Designing a minibinder against a methyltransferase domain-containing protein

Target, a methyltransferase domain-containing protein: MDEHEAVERTRRDYDDVAEAYDDMVRQGDETTDALSAAMIDAFAGLARGGGPDSAGEPDRAGGPDHADRPDNAVIDAGCGPGQWTDHLDRNGTRAYGVDLSPAMVAIARRYRPDLRYEVGSMLRLDAPDRSVAGVLAHFSLIHTPPDLLPDVLAEFARVIRPGGPLLIGVQITDTPGADGWVPYAHKASPAFLWNLDALDERLRPHGFVELGRMRIAAPAPARPPAGYLLARHGGRPARSTHGR

Starting minibinder: MSKRKYTIEQLRKMFLEKAKKLIKELEELEKQGEEAKDQIDAVLLKINMAKNVLVYNLHYNYGISIKEFKEKFPDIVEILKKLEKKYGADLVP

All structures and effects on binding here are computed, from a model's assessment of the predicted interface, and none is measured.

Design 1. G88M+A89V changes two neighboring loop residues in the starting binder, our baseline. Gly88 grazes the target's Ala220 and Pro221, and Ala89 rests on Pro221. The pair is predicted to impair binding severely. Met88 finds no lasting partner, Val89 only brushes Pro221 and Ala222, and the binder loses Asp90's backbone hydrogen bond to Pro221 and Asn52's packing against Pro183. Larger side chains may keep this loop from seating closely.

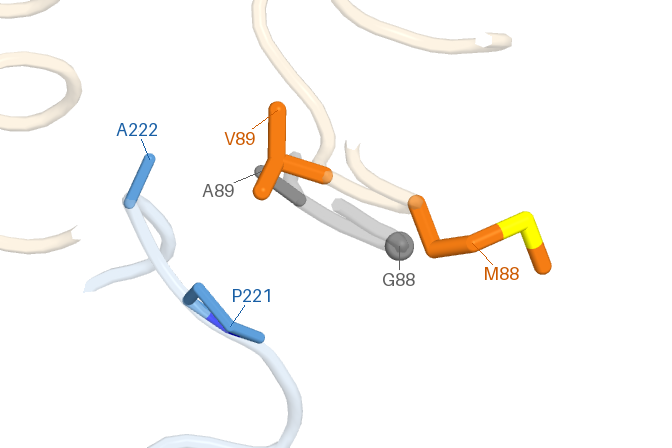
G88M and A89V near the target's Pro221 and Ala222, with old side chains gray, new ones orange and target residues blue. Each close-up shows one of several predicted models, with close polar atoms joined by dashes; the discussion ignores those that don't recur across predictions.

Design 2. Y60R+Y87H replaces the binder's Tyr60, which lies against the target's Met1 from helix 2, and Tyr87, which skims Pro221 from helix 4. The change is computed to be highly unfavorable. No reliable bound arrangement emerges, so there are no new contacts to interpret, though arginine seems a poor substitute for a ring beside methionine.

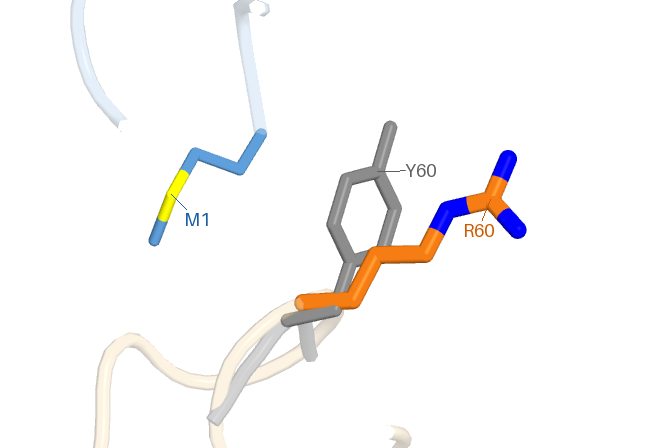
Y60R beside the target's Met1.

Design 3. A89D+V92Q puts polar side chains in the binder's terminal loop, where Ala89 meets the target's Pro221 and Val92 lightly touches Lys187. Predicted binding suffers badly, and the binder cannot be placed with confidence. A carboxylate may be costly against a proline ring, but Gln92 could equally be responsible.

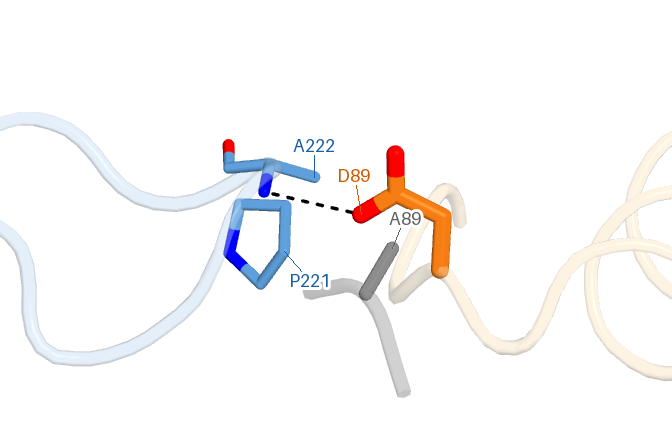
A89D near the target's Pro221 and Ala222.

Design 4. V53M+A89F enlarges Val53, which just reaches the target's Pro183 from helix 2, and Ala89, beside Pro221. This is predicted to impair binding greatly. Met53 does settle against Pro183, and Phe89 against Pro221 and Ala222. However, the binder's Asn48 and Asn52 lose their packing on Ala222 and Pro183, respectively, and Asp90 loses its backbone bond to Pro221. The added bulk seems to displace more useful contacts.

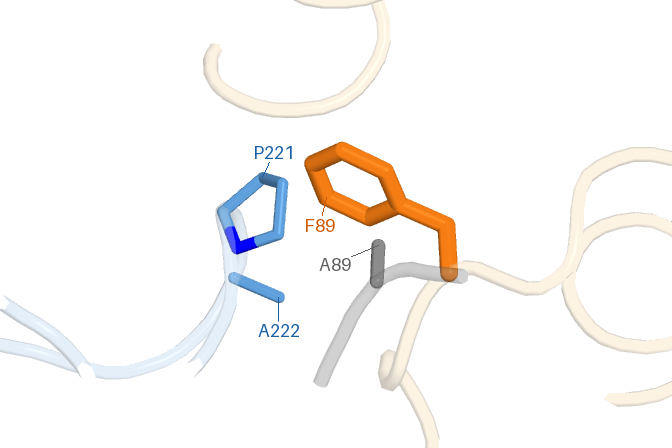
A89F with the target's Pro221 and Ala222.

Design 5. D41Y+D90Y removes two of the binder's carboxylates. Asp41, in helix 2, grazes the target's Pro221, while Asp90 forms a backbone hydrogen bond with Pro221 and a salt bridge with Arg223. The result is computed to be strongly unfavorable. Tyr41 packs against Pro221, and Tyr90 keeps the backbone bond while contacting Ala220 and Arg223. The salt bridge is gone, and the extra packing probably cannot replace it.

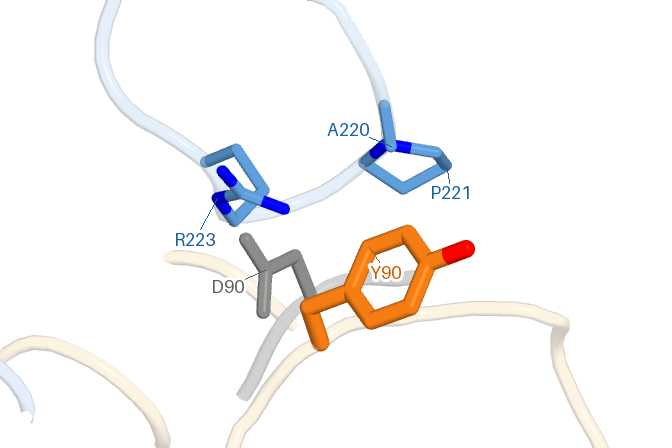
D90Y among the target's Ala220, Pro221 and Arg223.

Design 6. Q10E+H59Y alters Gln10, in helix 1 with no steady target partner, and His59, which sits in helix 2 against the target's Met1, Arg9 and Pro190. Together they are predicted to impair binding. Tyr59 retains those neighbors and adds a hydrogen bond to the target's Asp13, while Glu10 stays off the interface. The contacts do not explain the decline.

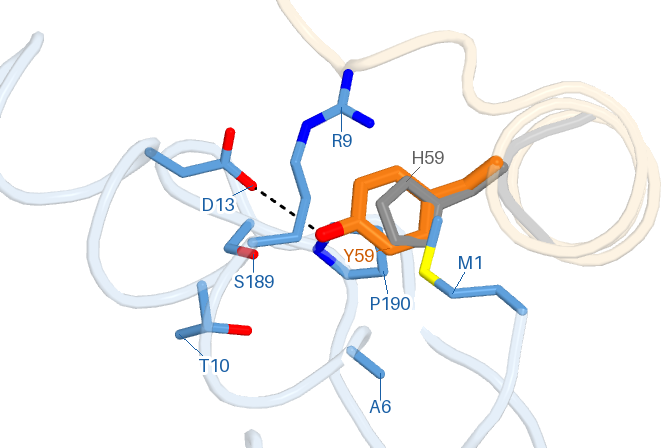
H59Y amid the target's Met1, Arg9, Asp13 and Pro190.

Design 7. H59F+L91M again replaces His59, beside the target's Met1, Arg9 and Pro190, along with loop residue Leu91, which rests on Ala222. The combination is predicted to improve binding and becomes the baseline. Phe59 keeps the histidine's partners and also reaches the target's Ala6, while Met91 stays on Ala222. A larger ring plausibly covers this patch better, although the methionine may contribute.

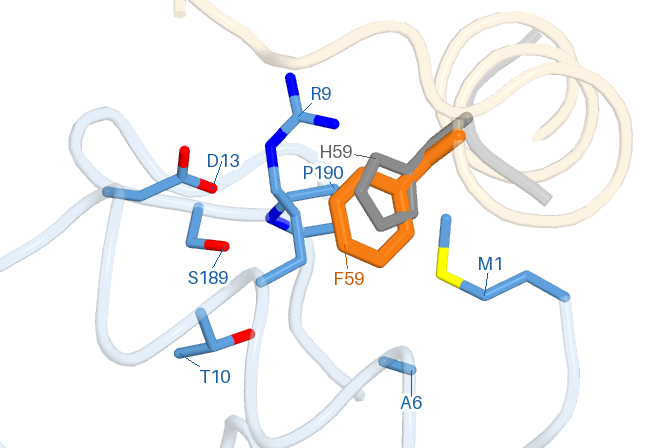
H59F amid the target's Met1, Ala6, Arg9 and Pro190.

Design 8. A89E+D90E changes Ala89, against the target's Pro221, and Asp90, which in this baseline forms salt bridges with Lys187 and Arg223 besides its backbone bond to Pro221. The computed effect is very unfavorable, leaving no dependable model of the complex. Position 90 keeps its charge, so the trouble may be glutamate's extra length or the new carboxylate beside the proline.

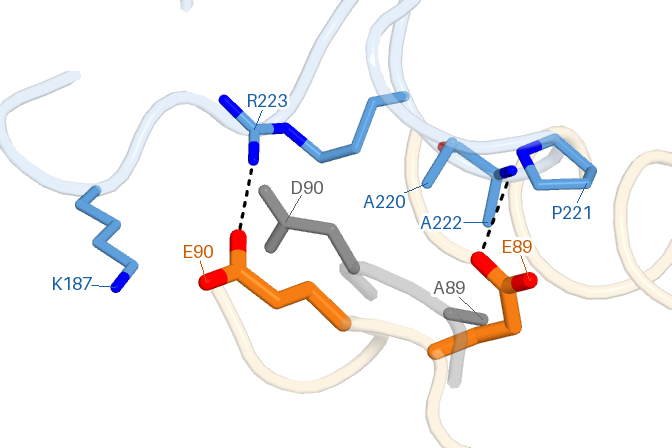
A89E and D90E near the target's Lys187, Pro221 and Arg223.

Design 9. L45E+Y56H changes two helix 2 residues: Leu45, which brushes the target's Ala222, and Tyr56, which lies on Pro183 and Phe192. The pair is computed to be favorable, and both mutations join the baseline. Glu45 hydrogen-bonds to the backbone of Ala222. His56 keeps the tyrosine's packing, adds Pro190, and bonds to the backbone of the target's Tyr184 and Ala191. The binder's Met49 now packs against Pro183 and Asn52 bonds to that proline's backbone, though Asp41 slips off Pro221. The likely benefit is a closer fit that satisfies exposed backbone groups.

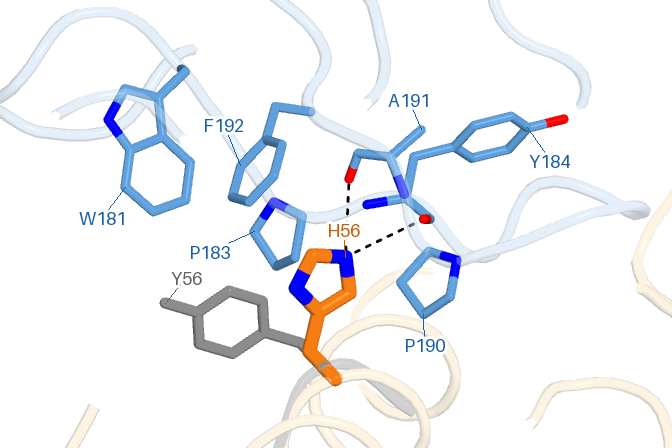
Y56H with the target's Pro183, Tyr184, Pro190, Ala191 and Phe192.

Design 10. N48S+F59Y shortens Asn48, which touches the target's Ala222 and bonds to its backbone from helix 2, and adds a hydroxyl to Phe59, which contacts Met1, Ala6, Arg9 and Pro190. This is predicted to improve binding and is carried forward as the baseline. Ser48 only skims Ala222, while Tyr59 trades the Ala6 contact for hydrogen bonds to the target's Asp13 and Ser189. The binder's Asp41 returns to Pro221, and Tyr60 gains Pro190 but loses a backbone bond to Met1. Tyrosine's bridging of a target helix and loop may help. Yet it also featured in design 6, so the accompanying mutations or the altered background probably matter.

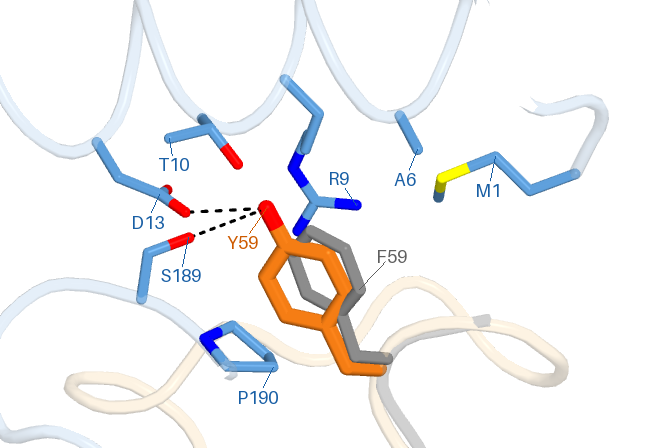
F59Y with the target's Arg9, Asp13, Ser189 and Pro190.

Design 11. L44G+H56N trims two helix 2 side chains. Leu44 grazes the target's Pro221 and Ala222, and His56 contacts Pro183, Pro190 and Phe192 while bonding to the Tyr184 and Ala191 backbone. A large loss of binding is predicted. Gly44 has no lasting contact, Asn56 holds only Pro183 and the Ala191 bond, and the binder's Asn52 loses its bond to Pro183. An amide apparently cannot supply the ring's packing, and glycine may also weaken the helix.

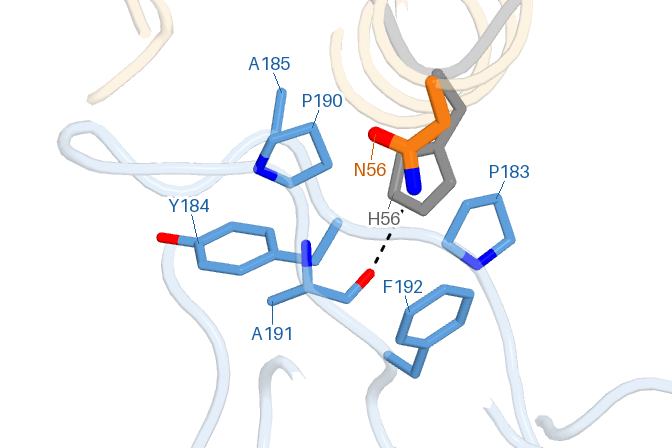
H56N with the target's Pro183, Tyr184, Ala191 and Phe192.

Design 12. E68R+A89V reverses the charge of Glu68, which just reaches the target's Arg9 from helix 3, and enlarges Ala89, on Pro221. The pair is computed to be unfavorable. Arg68 has no steady partner, and Val89 shifts to Ala222. The binder's Asp41 leaves Pro221, and Tyr59 and Tyr60 stop packing against Met1, though Tyr60 regains its backbone bond there. Repulsion from Arg9 or crowding at position 89 could be nudging the binder aside.

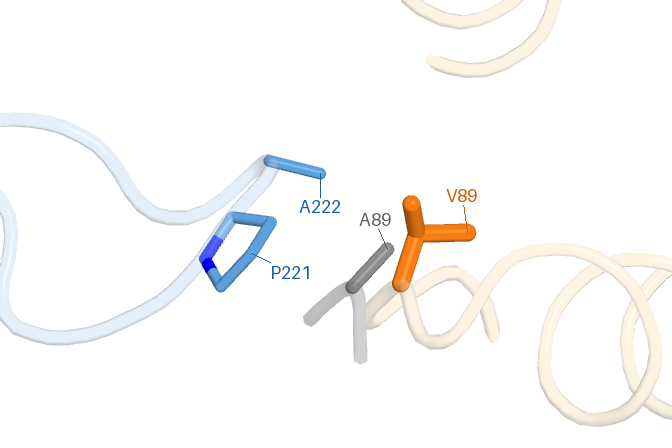
A89V near the target's Pro221 and Ala222.

Design 13. N52F+D90E replaces Asn52, which contacts the target's Pro183 and Tyr184 from helix 2 and bonds to the backbone of Pro183 and Ala185, and Asp90, the partner of Pro221 and Arg223. The mutations are predicted to impair binding drastically, and the binder's placement becomes uncertain. Phenylalanine cannot make the amide's hydrogen bonds, but Glu90, also present in design 8, may share the blame.

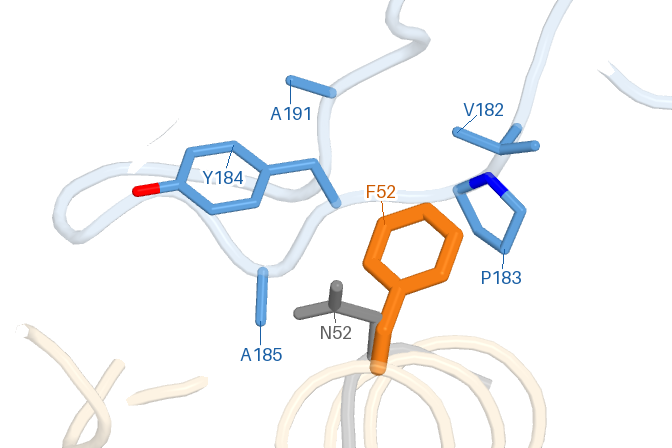
N52F laid onto the baseline's pose, beside the target's Pro183, Tyr184 and Ala185.

Design 14. N52Y+V92I changes Asn52, with its bonds to the target's Pro183 and Ala185, and Val92, whose backbone bonds to Lys187. This too is computed to be highly unfavorable, with no trustworthy docking position. Valine to isoleucine is conservative, so suspicion falls on position 52, where a ring probably cannot fit so near the target's backbone.

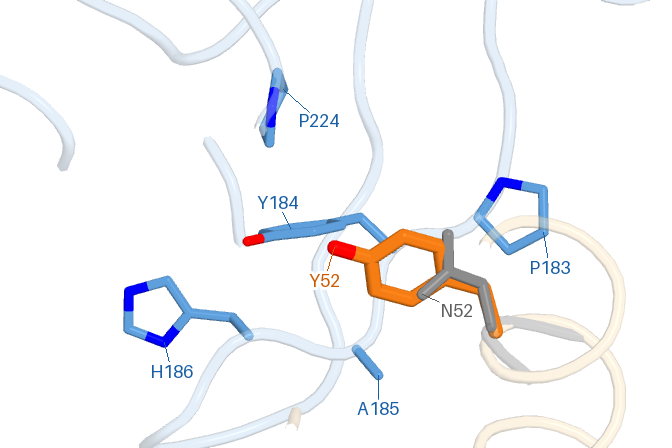
N52Y laid onto the baseline's pose, beside the target's Pro183, Tyr184 and Ala185.

Design 15. I66F+V92F puts rings in place of Ile66, which rests on the target's Ser189 and Pro190 from helix 3, and Val92, bonded through its backbone to Lys187. The change is predicted to impair binding. Phe66 contacts Lys187 instead, Phe92 has no stable partner, and the binder's Pro93 moves from Ala185 to Lys187. The rings seem to disturb the fit around this target loop.

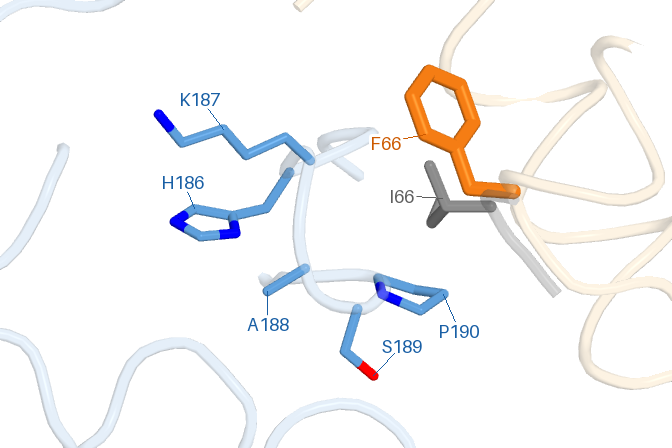
I66F near the target's Lys187, Ser189 and Pro190.

The best overall is design 10, which differs from the start by L45E+N48S+Y56H+H59Y+L91M. It is predicted to bind far better, with a confidently modelled interface.

Final minibinder: MSKRKYTIEQLRKMFLEKAKKLIKELEELEKQGEEAKDQIDAVLEKISMAKNVLVHNLYYNYGISIKEFKEKFPDIVEILKKLEKKYGADMVP

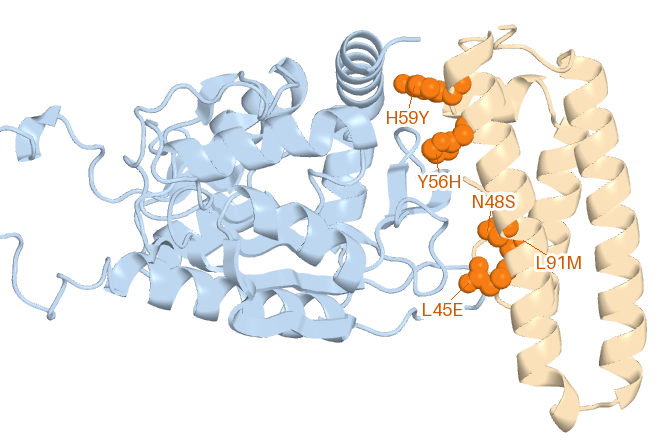
The final complex, with the target pale blue, the binder pale orange and side chains that differ from the start as orange spheres.

Because mutations always came in pairs, preferences at single positions are inferences. The predictions favor a binder whose helix 2 meets the target's Pro183 to Phe192 segment with compact polar side chains: Asn52 bonding to the backbone of Pro183 and Ala185, and His56 combining ring packing with bonds to Tyr184 and Ala191. The binder's Met49, Val55 and Ile66 supply nonpolar packing around them. Aromatic residues suit binder positions 59 and 60, over the target's Met1 and Pro190, with Tyr59 also able to bond to Asp13 and Ser189.

At the target's Pro221 to Arg223 loop, the predictions favor Glu45 against Ala222, a small Ala89 against Pro221, and Asp90 for its backbone bond and its salt bridge to Arg223. They argue against rings at binder positions 52 and 66, loss of the ring at 56 or 60, bulk or charge at 89, and replacing Asp90 or Val92, even conservatively.